The starting design is a 115-residue nanobody directed at a DUF11 domain-containing protein from Thermaceae. It sits with its CDR2 against a largely hydrophobic patch of target strands, while framework and CDR3 residues meet the polar rim. All structures and effects on binding described here come from computation, not from experiment.

Target sequence: MMKHFGWRFATGLLCLIGLALAQASSDIRLDLKAFRVVSVQEQNRTVERLEPALDAKPGQVIQYQLTALNTLTSPLRRVALVIPIPPTTAYQAQSALPLRLGDTLVVPEFSFDGGKSYGHPPLKRKLKVVENGKEVEKEVEVKPEEYTHARWIIPQMEPQQTLTLTLRVIVR

Starting nanobody: QLQLVESGGGLVQAGGSMRLSCAASRNIFNYDIGWHRQAPGKQRELVAKIGIFLTIYADSVKGRFTISRDNTKNTVYLQMNSLKVEDTAVYYCAASERSDPGDYWGQGTQVTVSS

Co-folded model of the target and the binder:
């Protein structure tokens, strides 16, 4: 449901947000950018470079960057910032970076049920399987490719503070 | 042009619960929609906001209020529990589109919490 709207919106938002940071807005201004991650050889090293993501082809690695600005003169508390993972992509394991806020480290959590519930990897779900002719319940690890959302819970966002959250996906 | 209509306000006793609704005139998927309130003689303050990329609560209402949205009904809800007299205010629904400067506002609904 969100794959087509999210990407088009993010592209349009990037163009306008870059100019609109000087304009009055309500309380949090969001800017989502998408970059293609390309590997290039440089003197016997592999170096990663970020290019604008104009289109997406299967197998490409895309890095999403969500920037949030608290435009208020007062702090915001317990802010949940979310990057939805398009279903045409697969989350690249461990690519969602923790965010350091002073002495606090904000570790991302994930959903595989469309943002209804969140947890820290490894995520588990219960399945009913048949063993020796009887139905039993087993826990099975949810693969990173099944994740639908990443969420950072920010304890406090200071006035005029900008935060940037990143994760990577692989285009299916 | 986005229009917002609040409903669900009224009188409630302290400790009670109330649910506010904000119905939007078009699809709300790309909007951040939330609630602000203004008590007599005070400045309007953010209460809660929800969008694709965020959910936030004012510190004064966290744990007591829950914001949610139903994209199929183009509606955002504010469930208010454990109400206090201090929650008495006019509650306004407000929406912003991330690519559009400025906000859209509803007309407001009065919430009165009696002791």
């Amino acid at each position: 449901m969100m794959k087509h709207f999210g990407w088009r919106f993010a592209t349009g938002l990037l163009c306008l947000i870059g100019l609109a940071l000087a304009q009055a807005s309500s309380d949090i201004r969001l800017d989502l950018k998408a970059f293609r991650v390309v590997s290039v050889q440089e003197q016997n090293r592999t170096v990663e470079r970020l290019e604008p993501a104009l289109d997406a082809k299967p197998g490409q690695v895309i890095q999403y960057q969500l920037t949030a600005l608290n435009t208020l003169t007062s702090p915001l508390r317990r802010v949940a910032l979310v990057i939805p993972i398009p279903p045409t992509t697969a989350y690249q394991a461990q690519s969602a970076l923790p965010l350091r806020l002073g002495d606090t480290l904000v570790v991302p959590e994930f959903s595989f049920d469309g943002g209804k519930s969140y947890g820290h990897p490894p995520l588990k779900r219960k399945l009913k399987v048949v063993e020796n002719g009887k139905e039993v319940e087993k826990e099975v690890e949810v693969k990173p490719e099944e994740y639908t959302h990443a969420r950072w819970i920010i304890p406090q966002m200071e006035p005029q503070q900008t935060l940037t959250l990143t994760l990577r996906v692989i285009v299916r | 042009q986005l229009q917002l209509v609040e409903s669900g306000g009224g009188l409630v006793q302290a400790g009670g619960s109330m649910r506010l609704s904000c119905a939007a005139s078009r699809n709300i998927f790309n909007y951040d929609i939330g609630w602000h309130r203004q008590a007599p003689g005070k400045q309007r303050e953010l209460v809660a906001k929800i969008g694709i990329f965020l959910t936030i609560y004012a510190d004064s209402v966290k744990g007591r209020f829950t914001i949610s949205r139903d994209n199929t009904k183009n509606t955002v809800y504010l469930q208010m529990n454990s109400l206090k007299v201090e929650d008495t205010a006019v509650y306004y629904c407000a929406a912003s589109e991330r690519s559009d400067p400025g906000d859209y506002w509803g007309q407001g609904t009065q919430v009165t919490v009696s002791s």

Residues are numbered sequentially along each chain, not by an antibody scheme. In CDR2, Phe53 and Thr55 form backbone hydrogen bonds with target Val82 and Ala80. The Phe53 ring lies among target Leu30, Leu32, Leu66 and Pro84. Nearby, binder Ile52 meets target Pro84, Leu54 meets target Leu30, and Ile56 covers target Leu76 and Val79. At the rim, target Asp27 touches binder Leu46 and forms a salt bridge with binder Lys49. Binder Asp59 rests against target Arg77, and Asp103 hydrogen-bonds to target Ser26.

## Round 1: N30W

The CDR1 mutation N30W is predicted to diminish binding. Binder Asn30 has no steady target contact, and the tryptophan variant cannot be placed reliably, so the contacts offer no explanation. The start remains the working design.

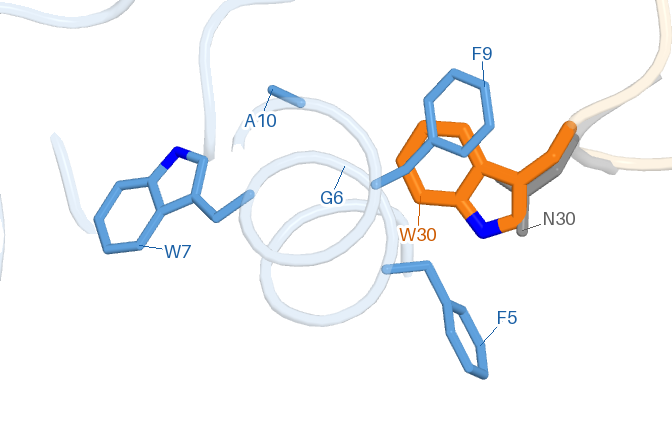
N30W overlaid on the earlier pose, with the old side chain gray, the new one orange and target residues, including Phe5, Trp7 and Phe9, blue. Only one of the repeated predictions is pictured each time, with dashes for its possible hydrogen bonds; a bond that most other predictions lack is treated as absent in the text.

## Round 2: I56Y

I56Y is predicted to boost binding greatly. Tyrosine keeps the isoleucine's contacts with target Leu76 and Val79 and also reaches Ile28, suggesting that the longer aromatic side chain covers this patch better. The pose shifts as well, and binder Asp100 and Pro101 gain hydrogen bonds from their backbones to target Arg29. This variant becomes the working design.

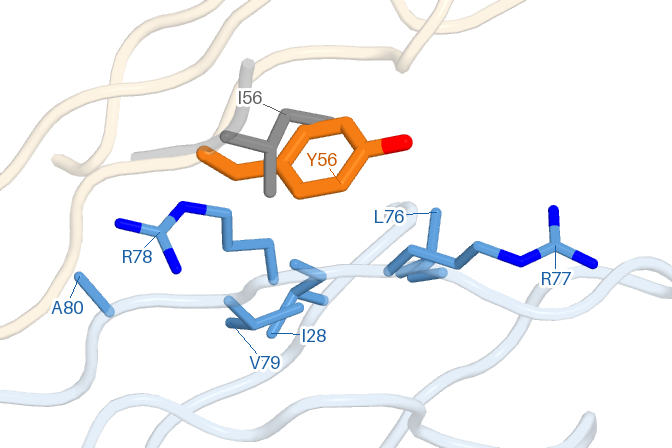
I56Y with target Ile28, Leu76 and Val79.

## Round 3: L54K

In CDR2, L54K is expected to hurt badly. Leu54 now lies against target Ile28 and Leu30, whereas the lysine variant finds no dependable pose. A charge is probably costly among these nonpolar side chains, and leucine stays.

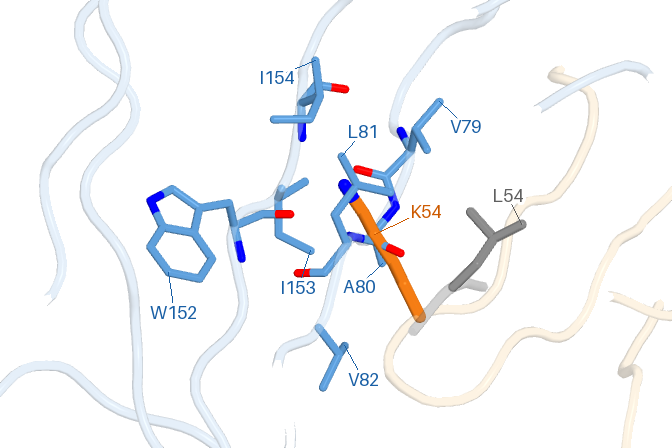
L54K overlaid on the earlier pose, near target Val79, Leu81 and Trp152.

## Round 4: Y56F

Removing the tyrosine hydroxyl with Y56F is predicted to be damaging. Phenylalanine touches the same target residues, Ile28, Leu76 and Val79. The hydroxyl therefore seems to contribute, although no specific partner accounts for it. Tyr56 is kept.

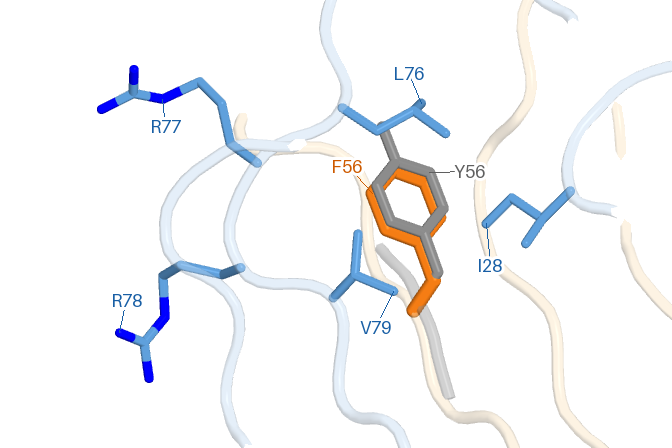
Y56F beside target Ile28, Leu76 and Val79.

## Round 5: L54W

L54W is predicted to diminish binding sharply. Leucine fits against target Ile28 and Leu30, but tryptophan leaves the complex without a convincing arrangement and is rejected. Together with the lysine result, this suggests that the position needs moderate size as well as nonpolar character.

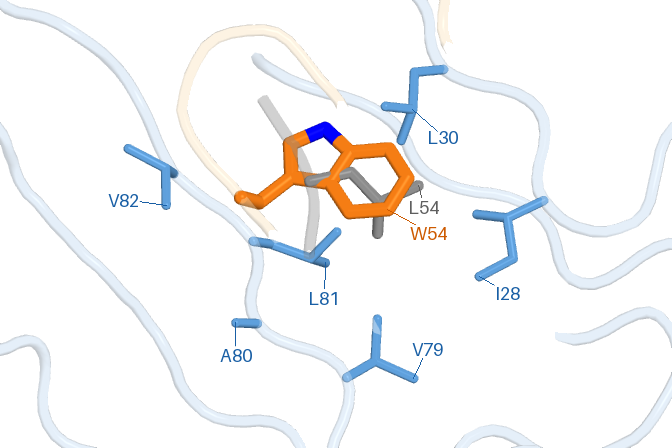
L54W overlaid on the earlier pose, with target Ile28, Leu30 and Leu81.

## Round 6: F53Y

F53Y is predicted to be tolerated, with essentially no change in binding. Either ring contacts target Leu32, Leu66 and Pro84, and the backbone bond to Val82 persists, although binder Tyr56 loses touch with target Ile28. The site appears to accept a hydroxyl without rewarding it, so the working design is unchanged.

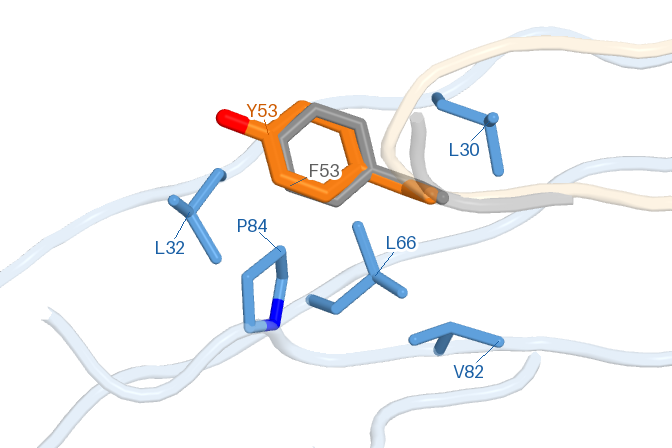
F53Y among target Leu32, Leu66, Val82 and Pro84.

## Round 7: I52W

Next door, I52W is expected to hurt. Tryptophan, like isoleucine in the working design, only grazes target Val82 and Pro84. Meanwhile, binder Tyr56 loses target Ile28, and Pro101 loses its bond to target Arg29. The extra bulk may disturb the nanobody's seating without adding useful packing, and it is not carried forward.

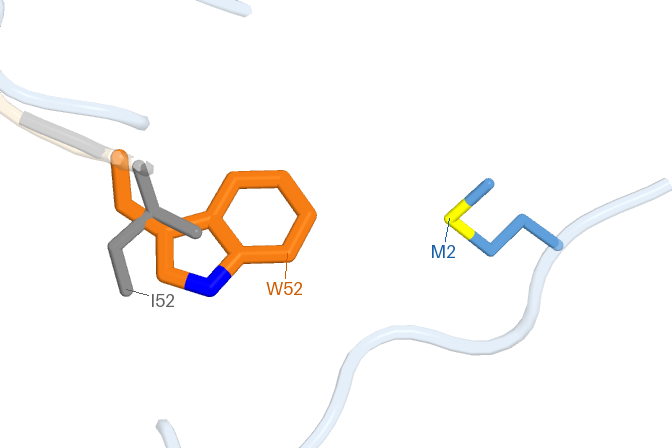
I52W with target Met2, the old binder overlaid on the new pose.

## Round 8: Y56E

Y56E is predicted to be severely damaging. Tyrosine spans target Ile28, Leu76 and Val79, while the glutamate variant has no well-defined placement. A carboxylate that favors water is probably a poor substitute for a ring on this surface. Tyrosine stays.

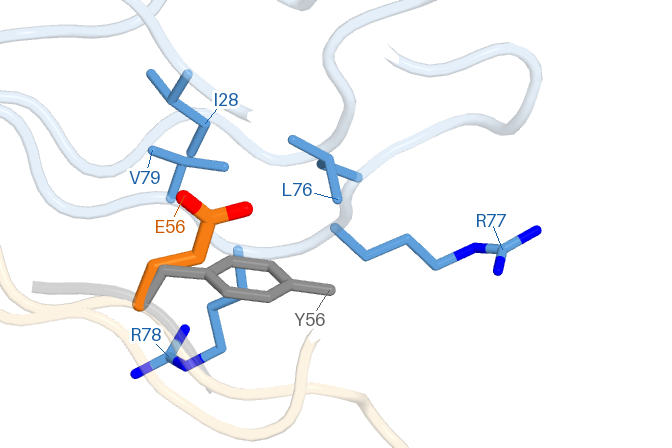
Y56E overlaid on the earlier pose, with target Ile28, Leu76 and Val79.

## Round 9: G102K

In CDR3, G102K is predicted to be advantageous. Glycine only brushes target Arg29, and lysine has no steady partner at all. Binder Tyr56 also loses target Ile28, and Pro101 loses its bond to target Arg29, so the contacts do not explain the gain. Lys102 joins Tyr56 in the working design.

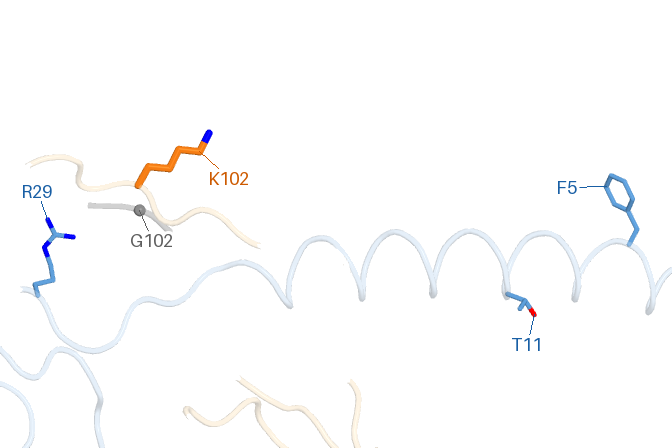
G102K with target Phe5, Thr11 and Arg29.

## Round 10: Y56E

With Lys102 present, Y56E is again expected to hurt greatly. Tyrosine here covers just target Leu76 and Val79, yet replacing it still leaves the pose uncertain. The same result in both backgrounds supports a mismatch between the acid and this patch, and the mutation is discarded.

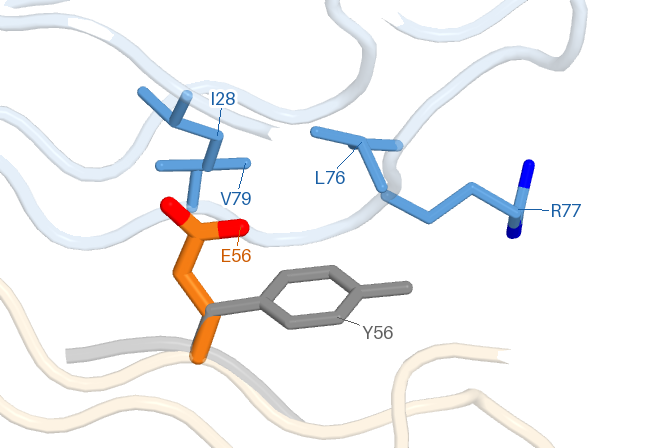
Y56E overlaid on the earlier pose, near target Leu76, Arg77 and Val79.

## Round 11: D103R

The charge reversal D103R is predicted to diminish binding greatly. Asp103 lies against target Ser26 and hydrogen-bonds to both its side chain and its backbone. Arginine trades these contacts for a salt bridge with target Asp27, but the pose shifts, and binder His36 and Asp100 lose their bonds to target Asp27 and Arg29, respectively. The new ion pair apparently cannot repay the disrupted network, so aspartate is retained.

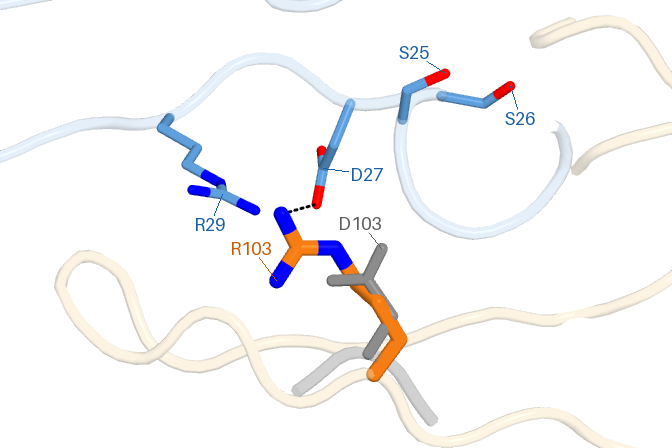
D103R with target Ser25, Ser26, Asp27 and Arg29.

## Round 12: K49H+L54Y+Y56D

The combination K49H+L54Y+Y56D is predicted to be highly damaging. In the working design, Lys49 pairs with target Asp27, Leu54 contacts target Ile28 and Leu30, and Tyr56 covers target Leu76 and Val79. The variant yields no trustworthy pose and is dropped. A weakened ion pair, excess bulk or a misplaced charge could each contribute, but their effects cannot be separated.

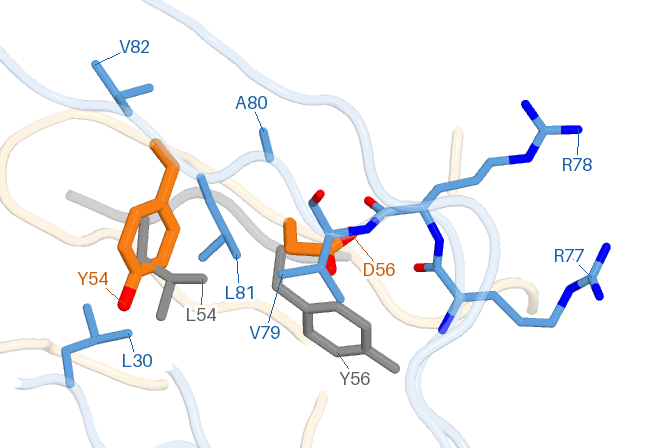
L54Y+Y56D overlaid on the earlier pose, with target Leu30, Val79 and Leu81.

## Round 13: I52V

I52V is expected to make little difference. Valine preserves the contact with target Pro84, and binder Tyr56 regains target Ile28. Isoleucine's extra carbon seems dispensable, but with no clear gain the working design keeps Ile52.

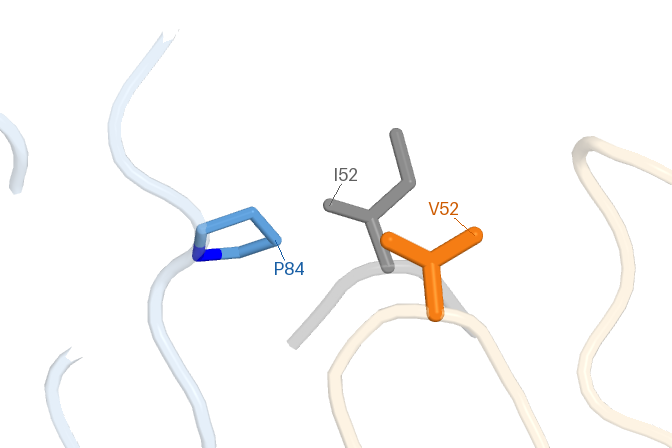
I52V beside target Pro84.

## Round 14: F53V

F53V is predicted to diminish binding severely. The backbone bond to target Val82 survives, but valine touches target Leu30 and Leu66 where the ring reaches Leu32, Leu66 and Pro84. Binder Asp103 also loses a hydrogen bond to target Ser26. Valine is probably too short to fill the site and is not adopted.

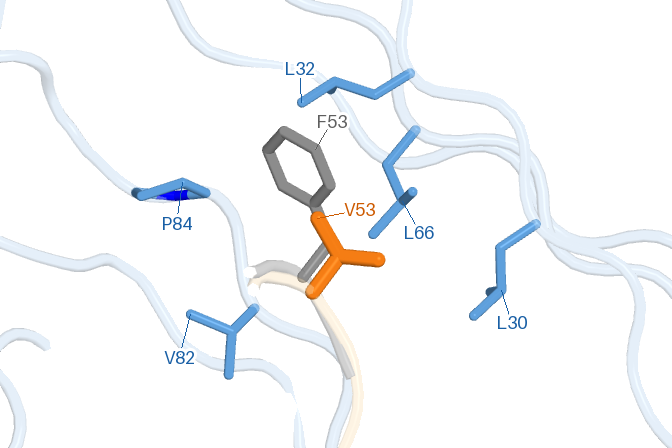
F53V among target Leu30, Leu32, Leu66 and Pro84.

## Round 15: R98I

The CDR3 mutation R98I is expected to help. Isoleucine keeps the arginine's contact with target Leu30 and adds Asp31. Elsewhere, binder Leu46 gains target Ile28 and Leu72, and Lys49 bonds to the backbone of target Ile28, while Asp103 gives up its hydrogen bonds to target Ser26. A compact nonpolar side chain may let the nanobody settle better against this strand. Ile98 enters the working design.

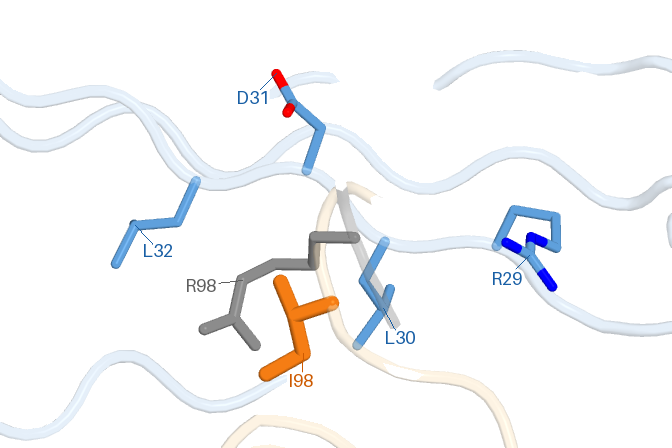
R98I along target Arg29, Leu30, Asp31 and Leu32.

## Round 16: K102P

K102P is predicted to be very damaging. Lysine makes only glancing contact with target Arg29, yet the proline variant cannot be positioned with confidence. With so little direct contact to lose, the likely cause is proline's restriction of the CDR3 backbone. The mutation is set aside.

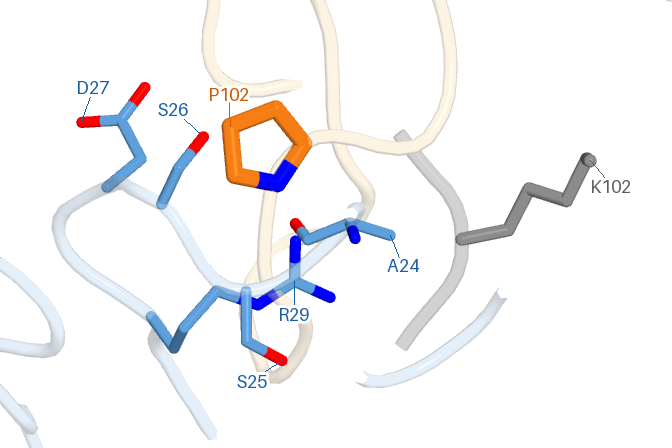
K102P overlaid on the earlier pose, near target Ser26, Asp27 and Arg29.

## Round 17: F53M+D100S+K102Q

Together, F53M+D100S+K102Q are predicted to boost binding. Methionine retains the ring's contacts with target Leu32, Leu66 and Pro84, keeps the backbone bond to Val82, and adds packing against Leu30 and Val82. Binder Ser100 preserves the backbone bond to target Arg29, which Gln102, like lysine, only skims. Binder Ile52 and Leu54 lose target Pro84 and Leu30, respectively. Flexible methionine may mold itself to the site, but no single mutation can be credited. All three enter the working design.

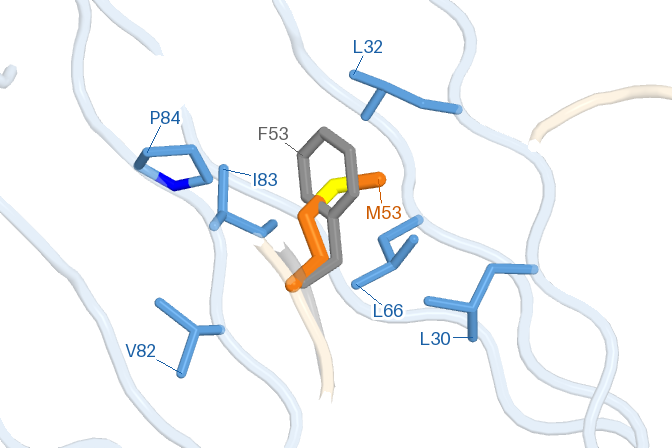
F53M among target Leu30, Leu32, Leu66, Val82 and Pro84.

## Round 18: D103E

D103E is predicted to be tolerated, leaving binding about the same. Both acids touch target Ser25 and form a salt bridge with Arg29, while glutamate exchanges packing against target Ser26 for hydrogen bonds to Ser25. Binder His36 moves its hydrogen bond from target Asp27 to the Ser26 backbone, and binder Ser96 gains contacts with target Asp27 and Arg29. However, binder Leu46 loses target Asp27, and Lys49 loses its bond to target Ile28. These changes appear to cancel, and Asp103 stays.

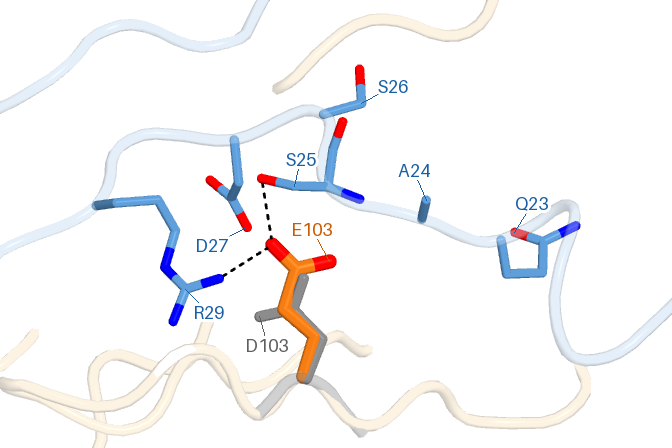
D103E with target Ser25, Ser26, Asp27 and Arg29.

## The resulting design

The best design is that of round 17. It differs from the start by F53M+I56Y+R98I+D100S+G102Q, has a confidently modelled interface, and is predicted to bind far better.

Final nanobody: QLQLVESGGGLVQAGGSMRLSCAASRNIFNYDIGWHRQAPGKQRELVAKIGIMLTYYADSVKGRFTISRDNTKNTVYLQMNSLKVEDTAVYYCAASEISSPQDYWGQGTQVTVSS

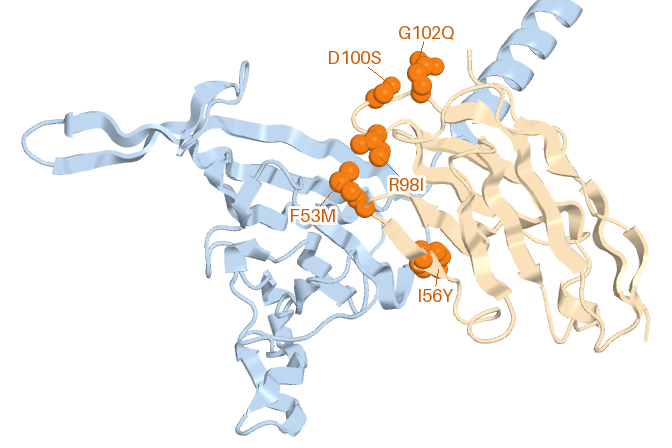
The final complex, with the target pale blue, the binder pale orange and side chains that differ from the start as orange spheres.

The predictions favor a hydrophobic CDR2, aligned by backbone bonds from positions 53 and 55 to target Val82 and Ala80. Position 53 suits a long or aromatic side chain that reaches target Leu32, Leu66 and Pro84, such as phenylalanine, tyrosine or, in the combination tested, methionine. Position 56 does best with tyrosine over target Leu76 and Val79. Leucine suits position 54, and either isoleucine or valine serves at 52.

Around this core, the favored design pairs opposite charges: binder Lys49 with target Asp27, Asp59 with target Arg77, and an acid at 103 with target Arg29. CDR3 also uses its backbone, bonding from Ser99 to target Leu30 and from Ser100 and Pro101 to target Arg29. Isoleucine is preferred to arginine at 98, although it is not among the final steady contacts. The predictions argue against tryptophan at binder positions 30, 52 and 54, valine at 53, lysine at 54, an acid at 56, proline at 102 and arginine at 103.